# Design review: a nanobody against a DUF961 protein

The target is a DUF961 domain-containing protein from Lactobacillaceae, possibly a single domain of it.

Target sequence: MPLKYVIPTVETFGKLTFEGKDREVTGGRSRIATGVVYNLLSEKQAELIEVQIPARAGSKTFETDTEIELVNPKLEPTGRSTGDEAIASWKLTAENIKKKGDK

Starting nanobody: EVQLVESGGGVVQPGGSLRLSCAASGFTISRNRSYWYRQAAGIERELIASISRSGSIYYVDSVKGRFTISRDNSENTMYLQMNSLRAEDTGLYYCASRVRPGDDDDGPGILYWGQGTLVTVSS

Predicted complex (target, then binder):
């Protein structure tokens, strides 16, 4: 039974800190950005992770190492093929990101 | 098809410098997020530096001010300039890049690894 997504909790990533914008996502045929991808350092994963936010949430600029909260995040599994194998990976989306403690 | 090849490792005295290279083939290095990791014996692989597609740079605290990540799009190559080397910098250094098929901007991509290049800092 394939899962479509899971809702991560605060414990999934631990402390998240802002490490800048990675790229804009244009949605294929359009040149207008539909999403923006940011890099966050995850304490519990000990890795830089990506989060994709809808472009309509506005551009996000924070100082480097600002602690971040995710608004309504989802983790979706994705499958990829490399030759004869499928490789699972995860896509993190959220409605927004904000500085921890902001309203 | 996608391939990353590190070079530039070697033996150096404390306080010395090395420049590591990560030559990419089968994809464009500047369109993807790329990383440097290191692994000392008996320790988990540690992320030490990263450069995003947009050019945003991350360093782990233990290398800030000593190491510099960069890339050269005409050579399709990423670099790690390592200055003021210390014994604790000894380890196997890997580059990695998160590659998306067809340079697609959507989705997380697939993480590809090089073979590693050995850096030994000893007196």
């Amino acid at each position: 039974m394939p899962l479509k997504y899971v809702i991560p909790t605060v414990e999934t990533f631990g402390k998240l800190t802002f490490e800048g914008k990675d790229r804009e996502v244009t949605g294929g045929r359009s040149r207008i950005a539909t999403g923006v991808v940011y890099n966050l350092l995850s304490e519990k994963q000990a890795e830089l992770i990506e989060v994709q936010i809808p472009a309509r949430a506005g551009s996000k600029t924070f100082e480097t190492d600002t602690e971040i909260e995710l608004v309504n995040p989802k983790l979706e599994p994705t499958g990829r093929s490399t030759g004869d194998e499928a490789i699972a990976s995860w896509k993190l989306t959220a409605e927004n990101i904000k500085k921890k403690g902001d309203k | 098809e996608v391939q990353l090849v590190e070079s530039g490792g070697g033996v150096v005295q404390p306080g010395g410098s090395l420049r590591l290279s990560c030559a990419a083939s089968g994809f464009t290095i500047s369109r993807n997020r790329s990383y440097w990791y290191r692994q000392a014996a008996g320790i988990e692989r540690e992320l030490i530096a990263s450069i995003s597609r947009s050019g945003s740079i991350y360093y782990v605290d233990s290398v800030k001010g000593r190491f510099t990540i960069s890339r050269d799009n005409s050579e399709n190559t990423m670099y790690l300039q390592m200055n003021s080397l210390r014994a604790e910098d000894t380890g196997l250094y890997y580059c990695a890049s998160r590659v998306r098929p067809g340079d697609d901007d959507d989705g997380p991509g697939i993480l590809y690894w090089g073979q590693g290049t050995l850096v030994t800092v000893s007196s």

The site lies mostly on β-strands. It includes a highly charged stretch from target Glu19 to Val25, a hydrophobic patch at Leu41 and Leu48, and a region around Thr78, Trp90 and Lys91. Numbering is sequential along each chain and follows no antibody scheme.

All structures and outcomes here are computed predictions about the interface, not measurements. Each variant is compared with the template, the best design so far, which is initially the starting nanobody.

## 1. S52R, P101G, P108A

Together, S52R, P101G and P108A are expected to hurt. In the template's CDR3, Pro101 rests against target Arg80, and Pro108 against Trp90 and Lys91, while CDR2 Ser52 grazes Lys21, Asp22 and Asn39. The variant cannot be placed reliably. Losing two prolines may loosen the loop, and arginine may crowd position 52.

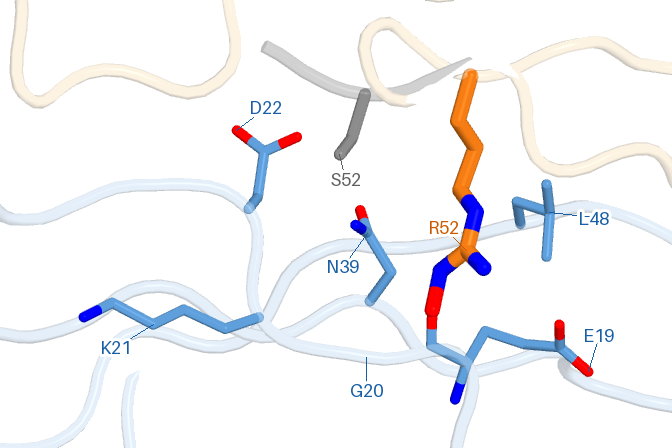
S52R near target Lys21, Asp22 and Asn39, with the old side chain gray, the new one orange and target residues blue. Only one of the repeated predictions is pictured each time, with dashes for its possible hydrogen bonds; some don't hold up in repeat predictions, and the text doesn't count them.

## 2. S56Q, P101Y, D105E

Predicted affinity is lower with S56Q, P101Y and D105E. Template Asp105 touches target Val25 and hydrogen-bonds through its backbone to Arg23, while CDR2 Ser56 skims Glu19 to Lys21. All three replacements are larger, including the tyrosine at the Arg80 contact, but no dependable pose shows whether bulk is responsible.

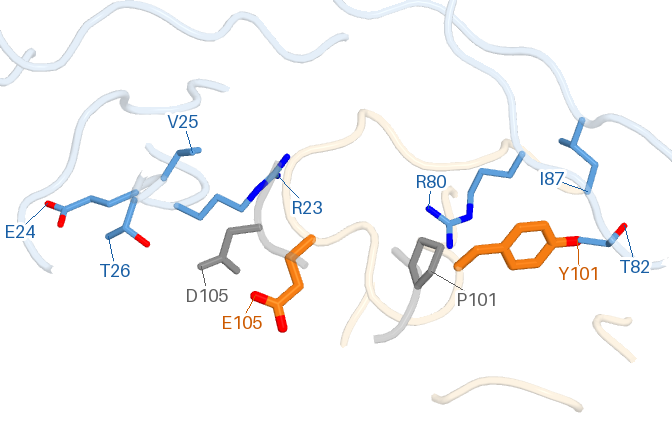
D105E and P101Y with target Arg23, Val25 and Arg80.

## 3. R100Y, P108Y, G109Y

The CDR3 mutations R100Y, P108Y and G109Y lower predicted affinity. Template Arg100 lies against target Arg23 despite their like charges, and Gly109 brushes Arg80 and Ser89. Any relief from repulsion may be outweighed by fitting three aromatic rings into one loop, though the new arrangement is uncertain.

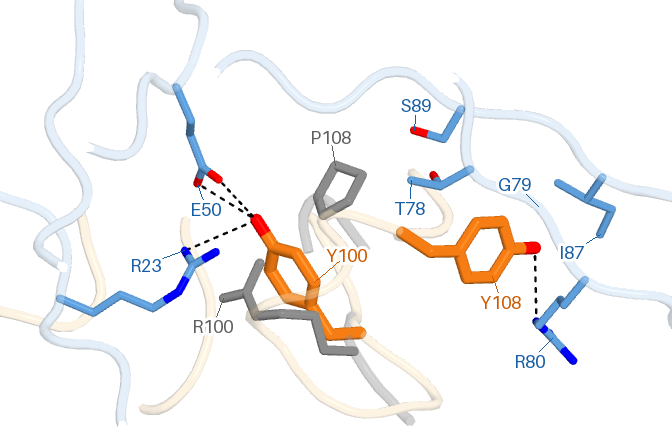
P108Y and R100Y with target Arg23, Arg80 and Ser89.

## 4. S56Y, G109F

Pairing S56Y with G109F is expected to hurt. Both original residues are small and only just reach the target. Aromatic rings could in principle bury more surface, but no convincing complex emerges, perhaps because space is short or CDR3 needs glycine's flexibility.

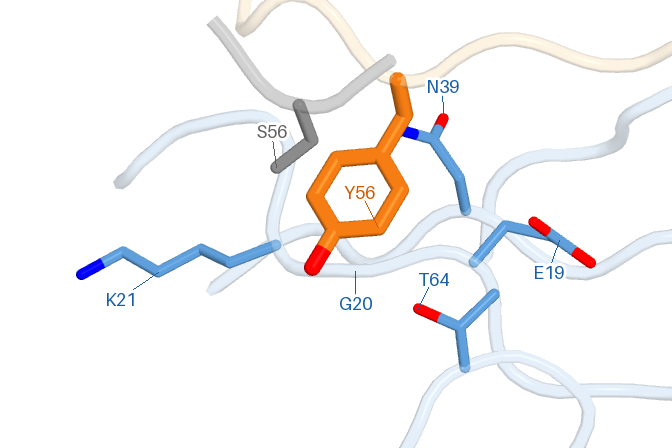
S56Y beside target Glu19, Gly20 and Lys21.

## 5. S54D, Y58N, P108D

With S54D, Y58N and P108D, predicted affinity falls. In the template's CDR2, Ser54 hydrogen-bonds to the backbone of target Lys21, and Tyr58 covers Leu41 and Leu48. The variant's pose is unresolved, but asparagine and aspartate are plausibly poor substitutes for the packing surfaces of Tyr58 and Pro108.

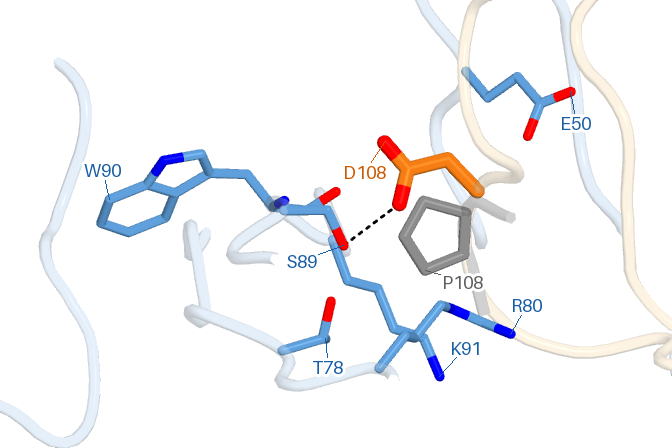
P108D near target Ser89, Trp90 and Lys91.

## 6. R100K, D106Y

The variant carrying R100K and D106Y has lower predicted affinity. Template Asp106 forms a salt bridge with target Lys91 and touches Val25. Tyrosine trades that charge for bulk, while lysine keeps position 100 positive. Without a trustworthy pose, the cause stays open.

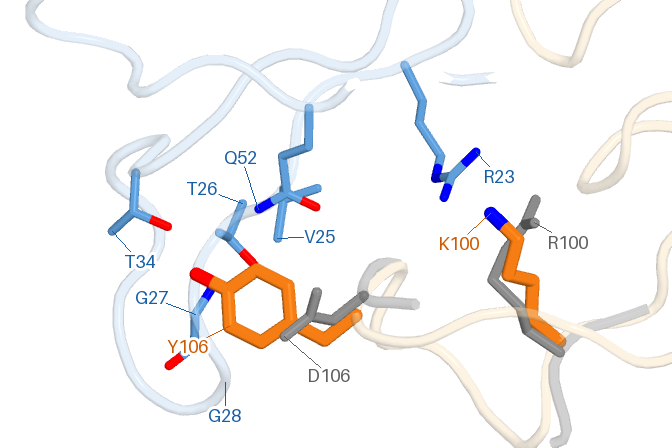
D106Y and R100K laid onto the earlier design's pose, near target Arg23, Val25 and Gln52.

## 7. S50I, R100Q, D106R

Combining S50I, R100Q and D106R is expected to hurt. Isoleucine enlarges a CDR2 residue that just reaches target Leu48, and glutamine removes a positive charge beside Arg23. Arginine at binder position 106 could repel target Lys91, although the variant's contacts cannot be modelled reliably.

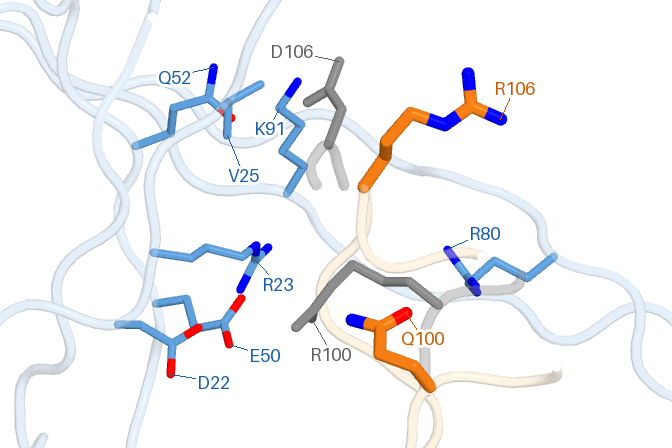
D106R and R100Q with target Arg23, Val25 and Lys91.

## 8. D105K, Y112F

Predicted affinity drops with D105K and Y112F. Lysine reverses the charge of a CDR3 residue next to target Arg23, and phenylalanine removes a hydroxyl from one that scarcely meets Thr82. Repulsion from Arg23 is plausible, but the pose is too uncertain to confirm it.

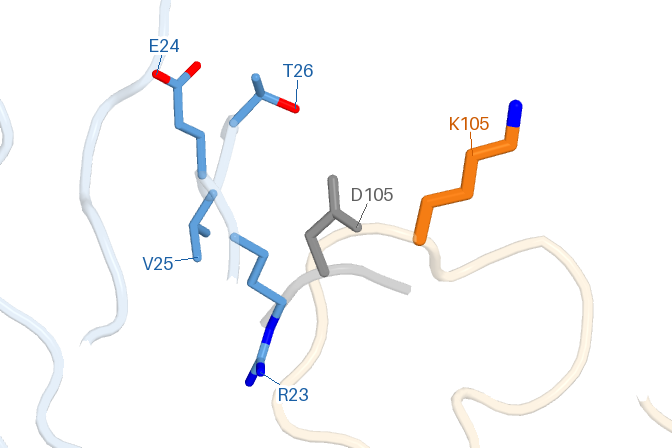
D105K beside target Arg23, Glu24 and Val25.

## 9. R33S, S52A

R33S and S52A together are expected to help greatly. In CDR1, Arg33 lies against target Asn39 and hydrogen-bonds to it, whereas Ser33 bonds to Asp22. Ala52 packs against Asp22, which Ser52 only grazes. Nearby, the backbone of binder Arg53 gains a hydrogen bond to Asp22, Ser54 settles against the same residue, and Tyr58 reaches target Glu19.

Smaller side chains seem to let CDR1 and CDR2 close around Asp22, though neither mutation can be credited alone. This variant becomes the template.

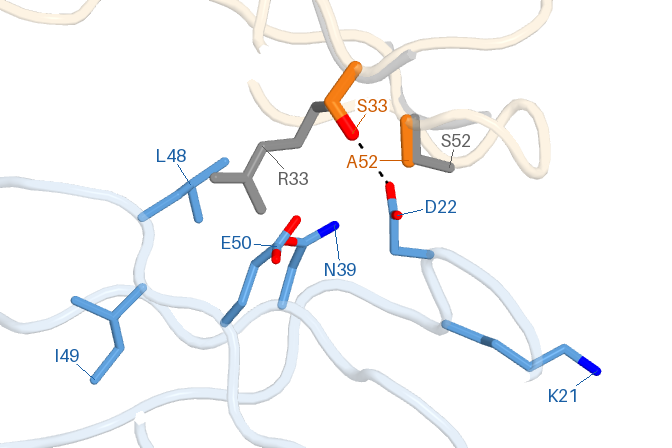
R33S and S52A with target Lys21, Asp22 and Asn39.

## 10. R53Q, D106G, G107T

Predicted affinity is higher with R53Q, D106G and G107T. Binder Gln53 keeps the backbone bond to target Asp22 and now leans on Arg23, where a neutral side chain may suit better than arginine. Gly106 gives up the Lys91 salt bridge, and Thr107 exchanges a backbone bond to Arg23 for packing against Thr78.

Binder Asp104 also gains packing and a salt bridge with target Arg23, and the Asp105 backbone bonds to Lys91. This CDR3 rearrangement appears to repay the lost contacts. All three mutations pass into the new template.

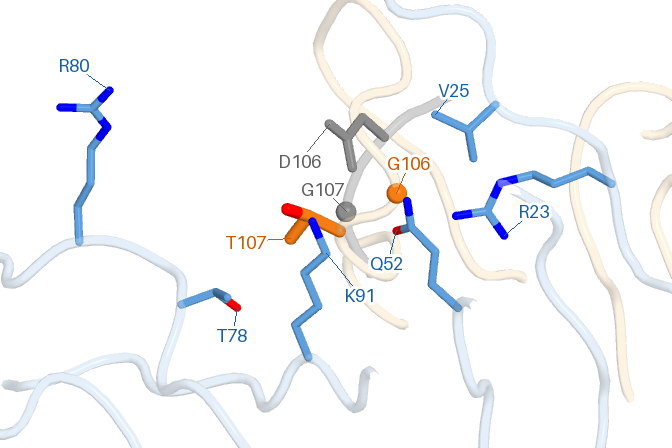
D106G and G107T with target Arg23, Thr78 and Lys91.

## 11. A52V, R98W, D104S

A52V, R98W and D104S give far lower predicted affinity. Serine cannot reproduce Asp104's salt bridge to target Arg23, and branched valine may crowd Asp22. Tryptophan replaces a CDR3 arginine that only skims target Glu50. No reliable pose distinguishes these possible costs.

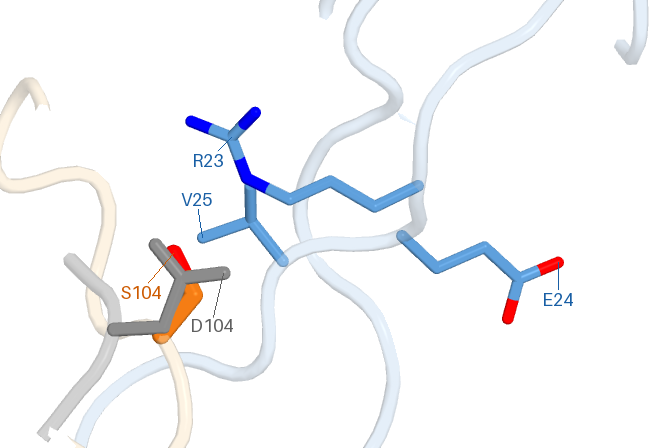
D104S beside target Arg23, Glu24 and Val25.

## 12. A52R, D104I

The pair A52R and D104I is expected to hurt badly. Arginine might attract target Asp22, but it probably needs more room than binder Ala52 occupies. Isoleucine removes the charge that pairs with target Arg23. Both readings rest on the template, since the variant's placement is doubtful.

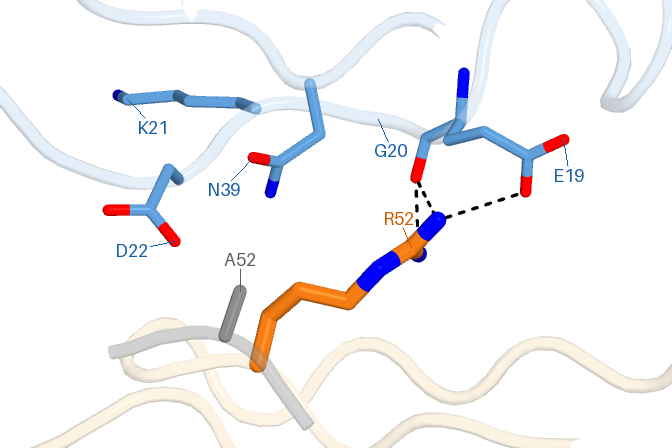
A52R near target Lys21, Asp22 and Asn39.

## 13. S50P, D105S

Predicted affinity is much lower with S50P and D105S. Binder Pro50 packs against target Leu48, and Ser105 swaps the backbone bond to Lys91 for bonds to Arg23 and the Thr26 backbone.

The nanobody shifts, bringing its Tyr35 onto target Leu48 and its Tyr58 to Thr64 and Asp65. Framework Tyr37 and Leu47 both lose target Glu47, and the new contacts apparently fail to compensate.

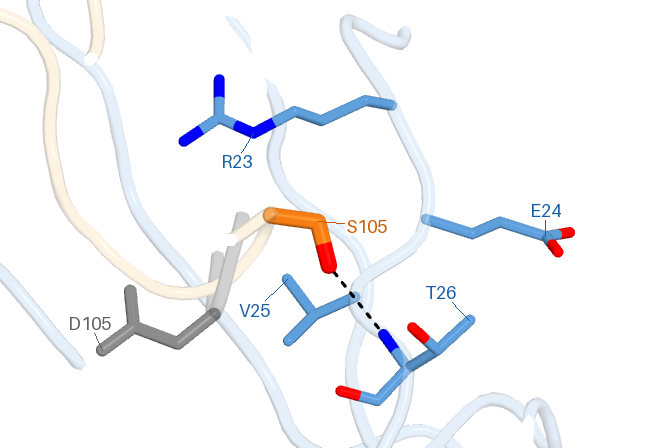
D105S near target Arg23 and Thr26, with the old binder laid onto the new pose.

## 14. S56N, Y58H

Introducing S56N and Y58H is expected to hurt. Binder Asn56 keeps the hydrogen bond that Ser56 now makes to the target's Lys21 backbone. His58 adds a bond to Glu19 but loses Leu41, suggesting that the smaller, more polar ring covers the leucine patch less well. Binder Leu47 and Pro108 also lose target Glu47 and Trp90, respectively.

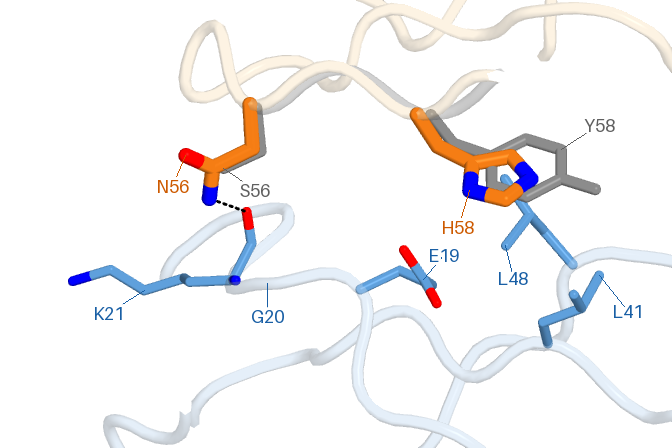
Y58H and S56N with target Glu19, Lys21, Leu41 and Leu48.

## 15. Y35W, S56F

Y35W and S56F sharply lower predicted affinity. CDR1 Trp35, like the tyrosine, hardly reaches target Leu48. Phe56 lies against target Glu19 and Gly20 but has no hydroxyl to bond to the Lys21 backbone, and binder Leu47 loses Glu47. A nonpolar ring may be a poor trade at this polar spot, though the tryptophan could contribute.

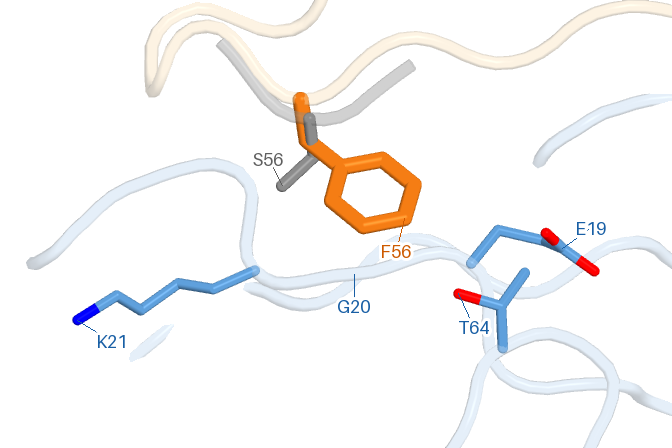
S56F beside target Glu19, Gly20 and Lys21.

## 16. Y58W, T107I

Predicted affinity is essentially unchanged by Y58W and T107I. Binder Trp58 covers target Glu19, Leu41 and Leu48 as tyrosine does. Ile107 leaves Thr78 for packing and a backbone bond with Arg80.

Binder Arg100 and Asp105 also engage Arg80, the latter by a salt bridge, and Asp104 reaches Val25. However, Asp105's bond to target Lys91 and Pro108's contact with Trp90 disappear. Gains and losses seem to cancel, and the template is retained.

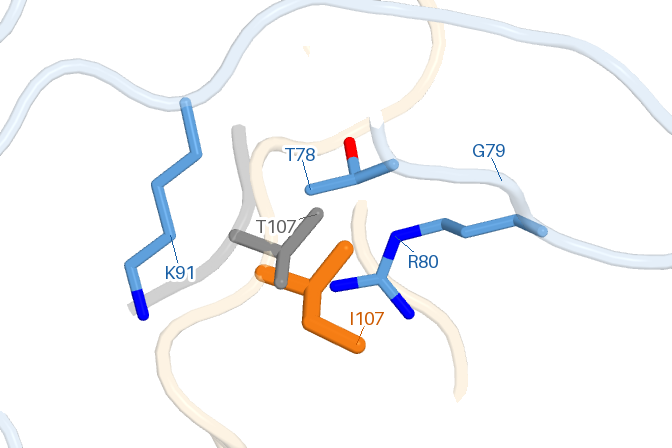
T107I with target Thr78, Arg80 and Lys91.

## 17. S33R, T107G

The reversions S33R and T107G are expected to hurt considerably. Binder Arg33 regains target Asn39 and forms a salt bridge with Asp22, but the Gln53 backbone loses its bond to Asp22. Gly107 trades Thr78 for a backbone bond to Arg23, and Asp105 pairs with target Arg80. Close fit at Asp22 or Thr78 may matter more than the added salt bridges.

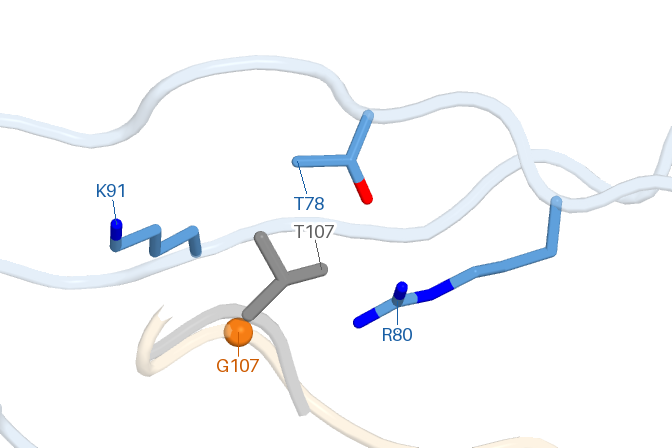
T107G with target Thr78, Arg80 and Lys91.

## 18. R98V, D104A

With R98V and D104A, predicted affinity is far lower. Template Arg98 makes only a glancing contact with target Glu50, whereas Asp104 packs and pairs with Arg23. Losing that salt bridge is a plausible cause, but there is no dependable pose, and Arg98 could matter to loop shape.

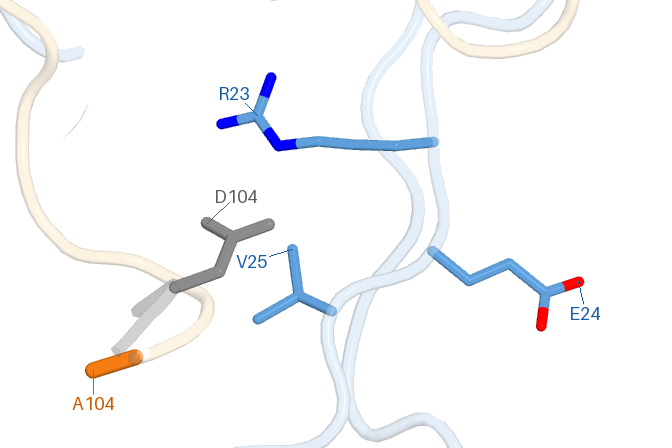
D104A laid onto the earlier design's pose, beside target Arg23, Glu24 and Val25.

## What this target wants from a binder

The best design is variant 10, carrying R33S, S52A, R53Q, D106G and G107T. Its predicted affinity is far higher than the starting nanobody's, and its interface is modelled with moderate confidence.

Final sequence: EVQLVESGGGVVQPGGSLRLSCAASGFTISRNSSYWYRQAAGIERELIASIAQSGSIYYVDSVKGRFTISRDNSENTMYLQMNSLRAEDTGLYYCASRVRPGDDDGTPGILYWGQGTLVTVSS

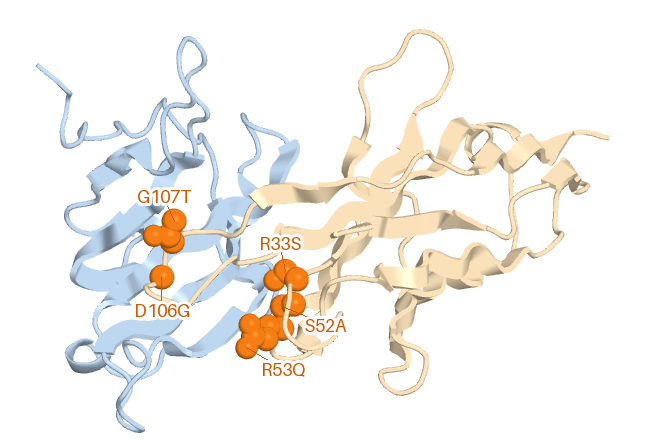
The final complex, with the target pale blue, the binder pale orange and side chains that differ from the start as orange spheres.

The predictions favor a close approach to target Lys21 and Asp22, with small side chains at binder positions 33 and 52, a backbone hydrogen bond from position 53, and small hydrogen-bond donors at 54 and 56. Position 58 suits a large aromatic ring over target Leu41 and Leu48, with tryptophan apparently tolerated in place of tyrosine. In the framework, Tyr37 and Leu47 hold target Glu47, and Lys64 pairs with Asp65.

In CDR3, the favored arrangement has acidic Asp104 against target Arg23, glycine at 106, threonine at 107 against Thr78, and Pro108 against Trp90 and Lys91, with the Asp105 backbone also bonding to Lys91.

The predictions argue against bulk at binder positions 33 and 52, aromatics at 56 or 109, smaller polar residues at 58, loss of the charge at 104, and shifts that pull the framework off target Glu47. Because every variant combines mutations, these preferences remain inferences about the individual positions.